# Nanobody variants against a YubB ferredoxin-like protein

The target was a YubB ferredoxin-like domain-containing protein from Alphaproteobacteria.

Target sequence: MADRVSASIVLGGTMSAADYAELTELIALEGLSIEWDGEPFEPEHRNVGEPLSLCAHEVAFGRFEALEAWCREKRIVYSRWSGSYAGQWGGERVVFSGDGEPAWFAADEDDCVMIGRETAEKLGSMEAIRAHFDAADAKVPPLVVEGSLPERPAA

Starting nanobody, numbered sequentially along the chain: QVQLQESGGGLVQPGGSLRLSCAASGFTFKDYAMYWVRQAPEKGLEWVSTITKSGTFSYYKDSVKGRFTVSRDNAKNTLYLQMNSLKPEDAAQYYCARFLLSQLLDAYRGQGTQVTVSS

The two are predicted to dock like this:
Amino acid sequence: MADRVSASIVLGGTMSAADYAELTELIALEGLSIEWDGEPFEPEHRNVGEPLSLCAHEVAFGRFEALEAWCREKRIVYSRWSGSYAGQWGGERVVFSGDGEPAWFAADEDDCVMIGRETAEKLGSMEAIRAHFDAADAKVPPLVVEGSLPERPAA
Amino acid sequence: QVQLQESGGGLVQPGGSLRLSCAASGFTFKDYAMYWVRQAPEKGLEWVSTITKSGTFSYYKDSVKGRFTVSRDNAKNTLYLQMNSLKPEDAAQYYCARFLLSQLLDAYRGQGTQVTVSS
């Protein structure tokens, strides 16, 4: 039915404690870990003040369907990478900036965004090419769960 | 062995509603998250909804949020999908599944139930 590749996702934004409970259950359902071939995610693995980075092997079509949809519903920023599947599709990065539609970028097996000659010619200038890479490299904010102390982030 | 049987499909006008059921047997239903997937003619399978084993959390594909509601009754080993405000693009064969992994999905989904939306 679906072909599988390795995939990773970095996500961040502000959410309620109730939303965080939904997120952690969904992460468990997807079988994600904070490192390749690592232990399943536990809430203690999260570093407060940072985005949450997760990964898995054997991901159908390289997409975390439910997690990515949930992030879009909750306006949670994410950047998801997936590897290529020979003869079917190439590696990619998909960036959701918290609003609107996710943006797609070609990427290699090391999650380096790349463009071929045709894309470079379509963009037409170094300024447009730079903007393309800047959009792909858009920063994922720290994951913040409301109700933390103190009111302002700790250093 | 594992048996999943979908029912409740039919012909409905745009804007109408249907409630799908999935009867499960051959495994401990309450210990598994469950999924709804669908397939339109000559298209691949598409994820629709997920519900956790306890039913505490539910997740939906963007295009069905607010219109579809997944639920489960663990005492009756039954999964449900309430579909409201149906659109022509929702027409498909609907399946319940215990896994989304492709090889396991084929082994652990039912025969499906057809939803047809026409004016």

Every structure and every effect on binding described here was predicted by computation, and none was measured.

## 1. Y59V/L105D

The first round changed two binder residues. Tyr59, in CDR2, lay against target Leu26 and Trp70 and hydrogen-bonded to the backbone of Glu22, while Leu105, in CDR3, had no consistent contact with the target. The modelled interaction became much stronger, and this variant became the incumbent, the design on which subsequent changes were made.

The binder shifted, placing Val59 against target Ala66, Ala69 and Trp70, while Asp105 found no stable partner. A compact nonpolar side chain probably suited the two small helical alanines better than a long aromatic one, although this round could not separate the two changes.

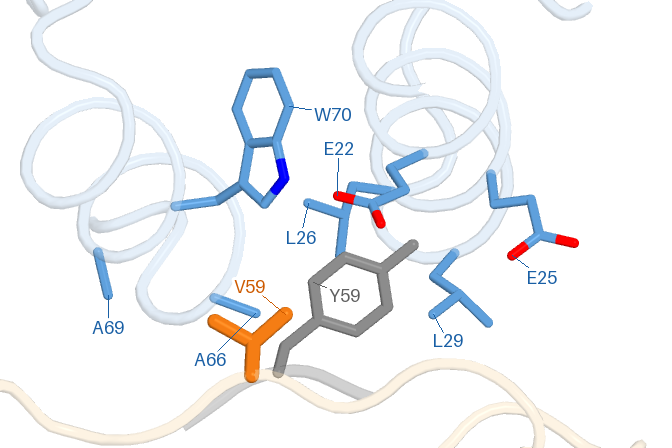
Y59V is shown with the old side chain in gray, the new one in orange, and target residues including Leu26, Ala66, Ala69 and Trp70 in blue. Throughout, dashed lines are the polar contacts of just the one model drawn; the text counts only contacts that most of the models share.

## 2. F57Y

F57Y added a hydroxyl to binder Phe57, a CDR2 residue that touched target Glu22, Leu26 and Trp70. This greatly weakened the modelled interaction, and the incumbent was retained.

Tyr57 still met Glu22 and Trp70 and gained a hydrogen bond to the latter, but it lost Leu26. Accommodating the hydroxyl may have drawn the ring away from the leucine, sacrificing hydrophobic packing that the new bond could not replace.

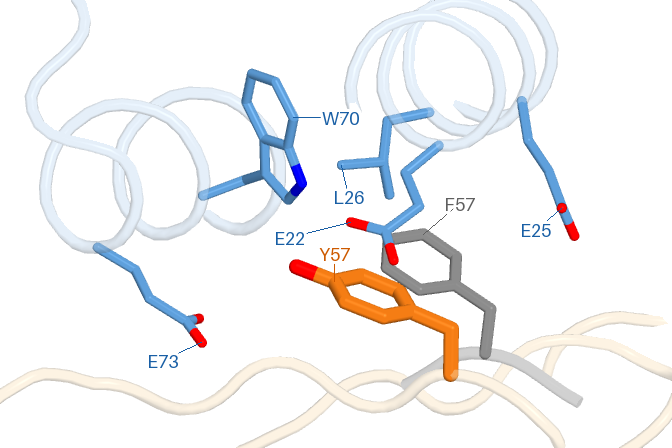
F57Y is shown beside target Glu22, Glu25, Leu26, Trp70 and Glu73.

## 3. F57K/L101Y

Lysine replaced binder Phe57 at its site on target Glu22, Leu26 and Trp70, and tyrosine replaced Leu101, a CDR3 residue then without a regular contact. The modelled interaction was weaker, so neither change was kept.

In an altered pose, Lys57 formed salt bridges with target Glu22 and Glu73, but left Leu26 and Trp70 and came near the like charge of Lys74. Binder Tyr101 touched target Glu30 and Ala60, and its backbone hydrogen-bonded to Arg4. Lost nonpolar contact and charge repulsion plausibly outweighed these gains, though either change could have been responsible.

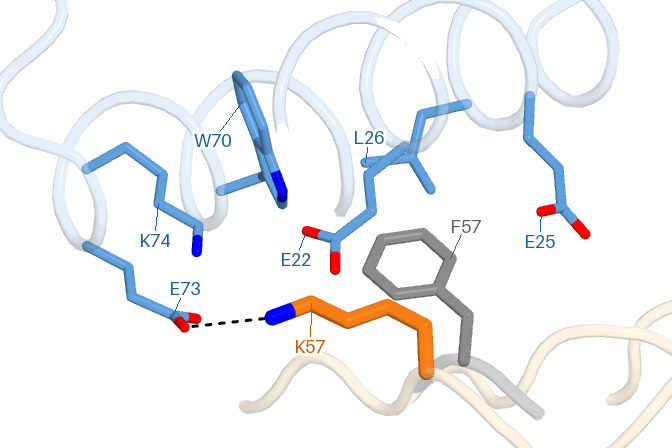
F57K appears among target residues including Glu22, Leu26, Trp70, Glu73 and Lys74.

## 4. V59Y/Q103R

Binder Val59, which rested on target Ala66, Ala69 and Trp70, reverted to tyrosine, while Gln103 in CDR3, which only grazed target Met1, became arginine. A much weaker modelled interaction resulted, leaving the incumbent in place.

The binder moved, and Tyr59 resumed its contacts with target Leu26, Trp70 and the Glu22 backbone. Binder Phe57 reached target Ala21, and the Arg103 backbone hydrogen-bonded to target Arg4. The return of the starting arrangement suggested that tyrosine was the liability, but a cost from the arginine could not be excluded.

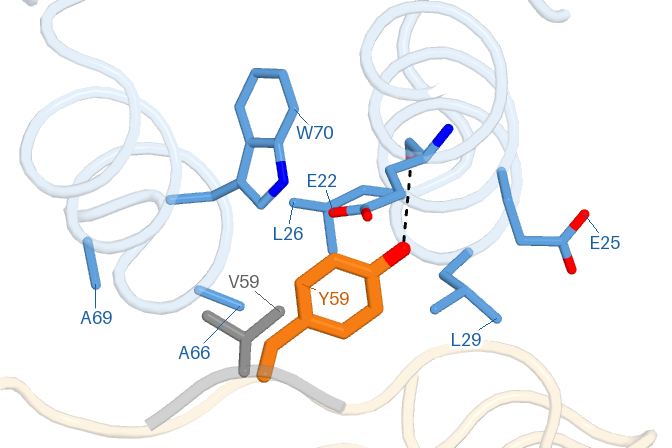
V59Y is drawn with target residues including Glu22, Leu26, Ala66, Ala69 and Trp70.

## 5. T52V

Binder Thr52, in CDR2, lay against target Glu25, and T52V exchanged its hydroxyl for a methyl group. The modelled interaction strengthened, and Val52 was carried forward.

Valine touched the same glutamate, so the contacts alone did not explain the gain. A nonpolar group of similar shape may have sat more comfortably against the methylene groups of the Glu25 side chain.

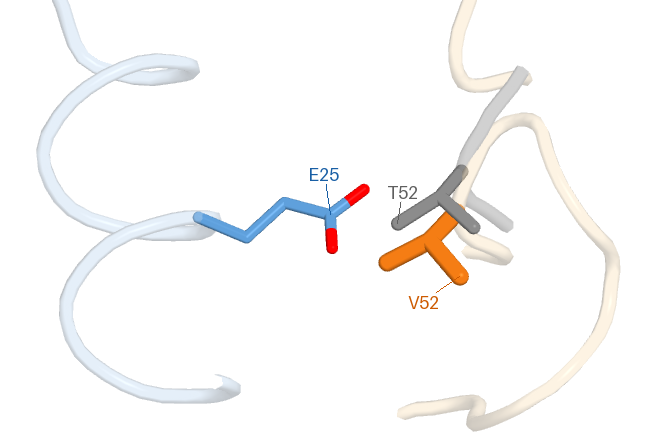
T52V is shown next to target Glu25.

## 6. V59Y

V59Y was next made alone, in an incumbent whose Val59 touched target Leu26, Ala66, Ala69 and Trp70. The modelled interaction became far weaker, and valine stayed.

Tyr59 kept Leu26 and Trp70 and bonded to the target's Glu22 backbone, but gave up both alanines. Its neighbours were also disturbed: binder Val52 lost target Glu25, and binder Phe57 exchanged target Leu26 for Ala21. Tyrosine was thus sufficient for a large predicted loss, probably because its bulk kept CDR2 from settling against the target's helices.

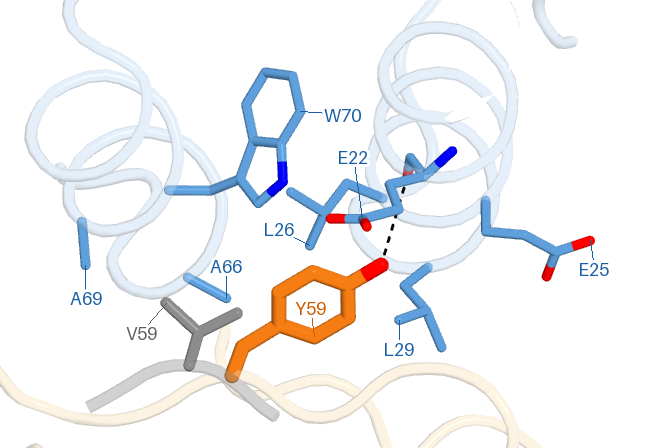
V59Y is viewed against target residues including Glu25, Leu26, Ala66, Ala69 and Trp70.

## 7. Y35F/V52K

This round removed the hydroxyl of binder Tyr35, a CDR1 residue in marginal contact with target Leu29, and substituted lysine for Val52, which adjoined target Glu25. The pair weakened the modelled interaction severely and was discarded.

The variant could not be placed reliably on the target, so there were no new contacts to interpret. Lysine may have been too long for the space, despite the nearby opposite charge, but the missing hydroxyl could also have mattered.

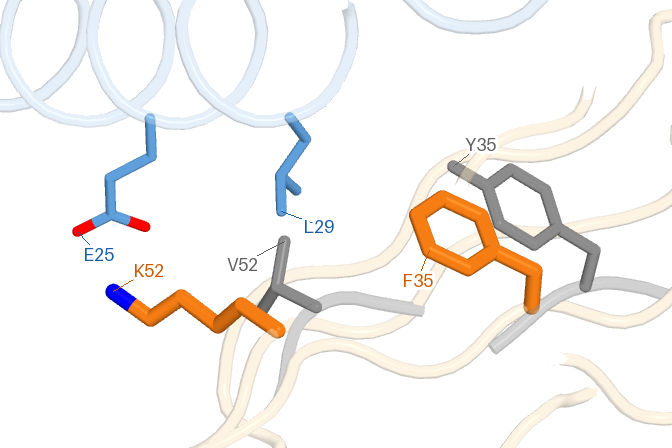
V52K and Y35F are shown with target Glu25 and Leu29.

## 8. S102G

Binder Ser102, which lay in CDR3 against target Arg4, was reduced to glycine. The modelled interaction was essentially unchanged, and the incumbent kept its serine.

Gly102 hydrogen-bonded to Arg4 through its backbone, while binder Lys65, in the framework, lost its packing and salt bridge with target Glu73. These effects may have cancelled, or both may have been small. In either case, the serine side chain appeared dispensable in this pose.

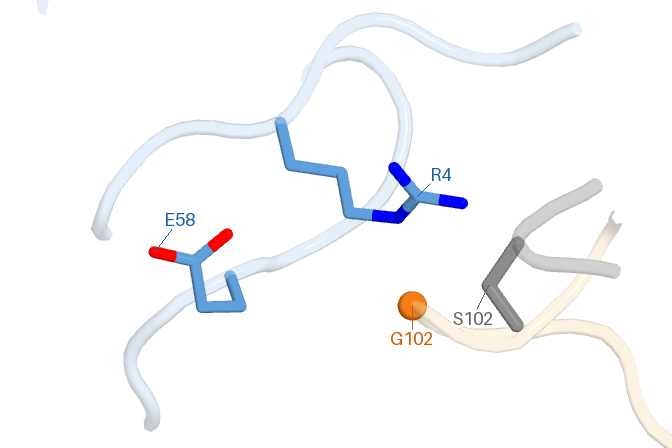
S102G is drawn beside target Arg4 and Glu58.

## 9. A33W/S102E

Tryptophan replaced binder Ala33, the CDR1 residue resting on target Leu29, and glutamate replaced Ser102 beside target Arg4. With both present, the modelled interaction was much weaker, and the incumbent stood.

No dependable pose emerged. Glutamate could in principle have paired with the arginine, whereas an indole in place of a methyl group could easily have crowded Leu29. Crowding was therefore a reasonable inference, although neither change was tested alone.

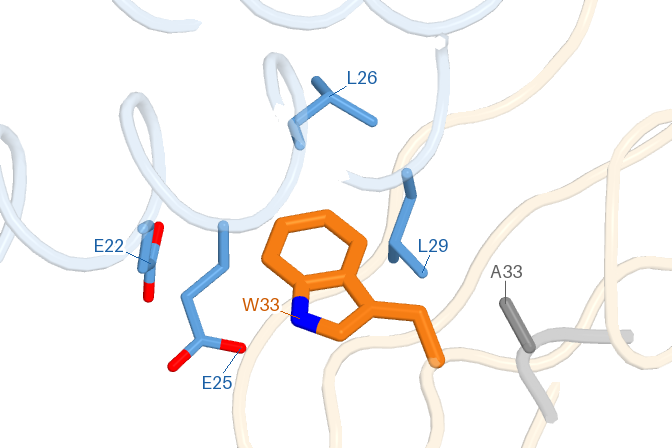
A33W appears with target Glu22, Glu25, Leu26 and Leu29.

## 10. T50M/F57K

Two binder CDR2 residues were changed together: Thr50, which lightly brushed target Leu29 and Ala66, and Phe57, which now contacted target Glu22 and Leu26. The modelled interaction weakened sharply, and both changes were dropped.

The predicted placement was too uncertain to reveal contacts. Lysine at position 57 had now featured in two losses, consistent with a preference for nonpolar side chains there, and the longer Met50 may have added a steric cost.

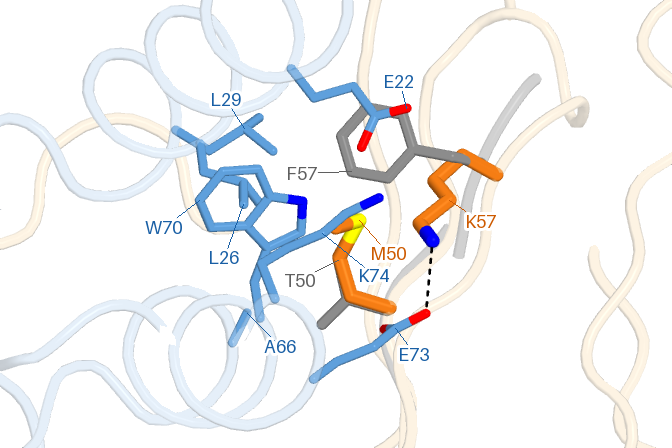
F57K and T50M are shown among target residues including Glu22, Leu26, Leu29, Ala66 and Lys74.

## 11. F57I/V59L

Isoleucine took the place of binder Phe57 on target Glu22 and Leu26, and leucine that of binder Val59 on target Leu26, Ala66, Ala69 and Trp70. The strength of the modelled interaction stayed about the same, so the incumbent was not replaced.

Leu59 preserved the contacts of valine, while Ile57 retained only Glu22. Both sites seemed to tolerate other hydrophobic residues, unless opposing effects had cancelled. Ile57 had also lost Leu26 without evident penalty, suggesting that this loss alone did not explain F57Y and that the polar hydroxyl itself had mattered.

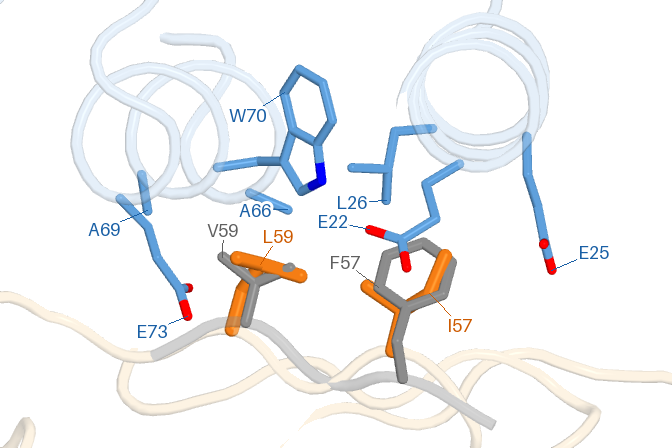
V59L and F57I are drawn with target residues including Glu22, Leu26, Ala66, Ala69 and Trp70.

## 12. A33L/S102G

Binder Ala33, in contact with target Leu29, was enlarged to leucine, and Ser102, next to target Arg4, again became glycine. This combination gave a far weaker modelled interaction and was not adopted.

No reliable pose was obtained. Because S102G alone had been neutral in the same incumbent, A33L was the likely cause. Together with the tryptophan variant, it suggested that position 33 had little room for a larger side chain, even a hydrophobic one.

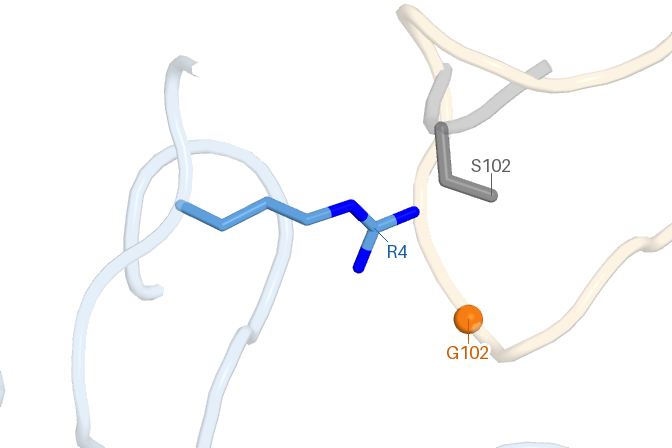
S102G is shown near target Arg4, with the variant superimposed on the incumbent's pose.

## 13. F57T/V59S

Small hydroxyl-bearing residues replaced binder Phe57, which touched target Glu22 and Leu26, and binder Val59, which touched target Leu26, Ala66, Ala69 and Trp70. The modelled interaction grew weaker, and the incumbent remained.

Thr57 kept both partners, and it and binder Thr56 each gained a hydrogen bond to target Glu25. Ser59 touched only Ala66, bonding to its backbone. The added bonds apparently did not repay the reduced hydrophobic coverage, perhaps because polar groups must give up bonds to water on entering an interface.

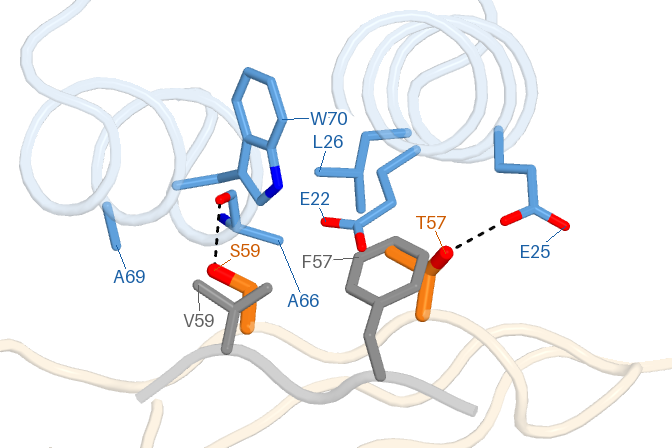
V59S and F57T appear beside target residues including Glu25, Leu26, Ala66 and Trp70.

## 14. F57M/F99G

Two binder phenylalanines were replaced: Phe57, on target Glu22 and Leu26, by methionine, and Phe99, a CDR3 residue with no persistent target contact, by glycine. The modelled interaction got stronger, making this variant the incumbent.

The pose shifted, with Met57 reaching target Trp70 as well as Glu22 and Leu26, and Gly99 just skimming Leu29. Binder Thr50 settled on target Leu29, and binder Lys53 gained packing and a backbone hydrogen bond with target Glu25. In exchange, binder Val59 lost target Leu26 and Ala69, and binder Lys65 no longer packed against target Glu73. Flexible methionine may have fitted the surface better, or removing the Phe99 ring may have let the binder reseat; their contributions were not separated.

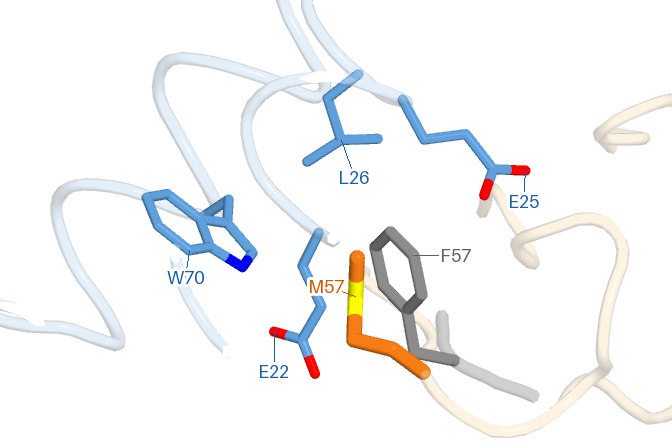
F57M is shown against target Glu22, Glu25, Leu26 and Trp70.

## 15. K53A/M57F

Binder Lys53, which engaged target Glu25 from CDR2, was shortened to alanine, and Met57, on target Glu22, Leu26 and Trp70, reverted to phenylalanine. The outcome was a weaker modelled interaction, and neither change was retained.

Ala53 made no lasting contact, and Phe57 touched Glu22, Glu25 and Leu26 but not Trp70. Binder Val59 regained target Leu26 and Ala69, and binder Lys61 formed a salt bridge with target Glu65. However, binder Tyr35 and Thr50 lost target Leu29, and binder Leu101 lost target Ala66. Looser packing around Leu29 may explain the decline, which could not be assigned to either change alone.

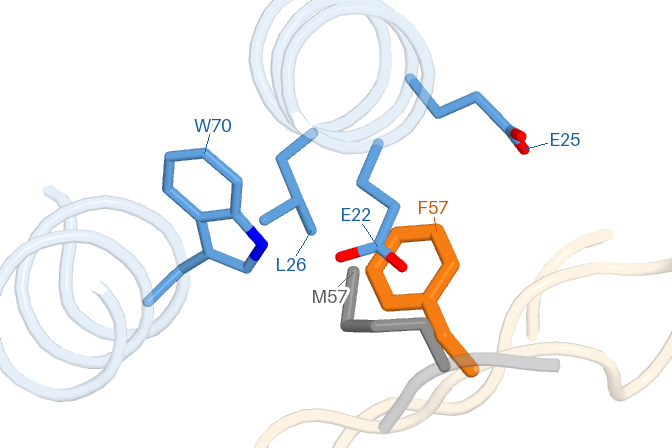
M57F is drawn with target Glu22, Glu25, Leu26 and Trp70.

## The final design and what the predictions favor

The best design came from round 14 and carried T52V/F57M/Y59V/F99G/L105D. Its modelled interaction was much stronger than that of the starting nanobody, and its interface was predicted with confidence.

Final sequence: QVQLQESGGGLVQPGGSLRLSCAASGFTFKDYAMYWVRQAPEKGLEWVSTIVKSGTMSVYKDSVKGRFTVSRDNAKNTLYLQMNSLKPEDAAQYYCARGLLSQLDDAYRGQGTQVTVSS

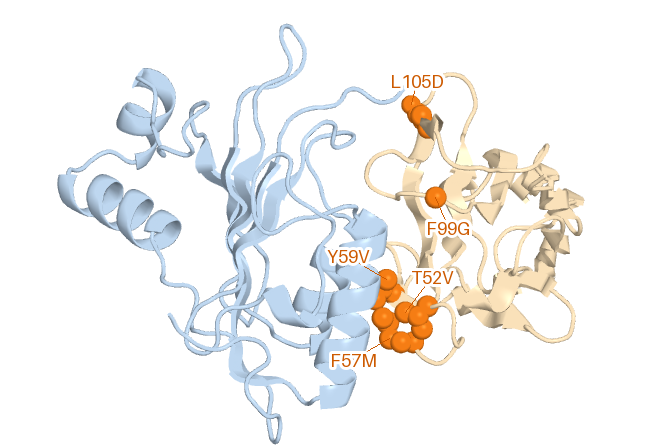
The whole final complex is shown with the target in pale blue, the binder in pale orange, and the side chains that differ from the start as orange spheres.

Much of the interface lay on the target's helices. Binder Met57 covered target Glu22, Leu26 and Trp70, binder Val59 met Ala66 and Trp70, and framework Trp47 lay across Glu65, Ala66 and Ala69. Target Leu29 was surrounded by binder Tyr35, Thr50 and Leu101, and target Glu25 by binder Val52 and Lys53. Framework Asp62 and Lys65 formed salt bridges with target Arg72 and Glu73, respectively.

CDR3 also reached the target's loops. Binder Ser102, Gln103 and Asp105 hydrogen-bonded to the backbones of target Ala60, Glu58 and Ala2, respectively, and binder Asp106 paired with target Arg4. Most of these contacts were never tested individually.

The predictions favor a largely hydrophobic CDR2 face on the binder: valine or leucine at position 59, valine at 52, and a nonpolar residue at 57, with methionine best when accompanied by Lys53 and Gly99. They also favor keeping alanine at 33. They most clearly disfavor tyrosine at 57 or 59 and, on the less direct evidence of paired changes, bulk at 33, lysine at 52 or 57, and small polar residues at 57 and 59 together. On this helical surface, they favor close nonpolar packing over hydrogen bonds or salt bridges gained at its expense.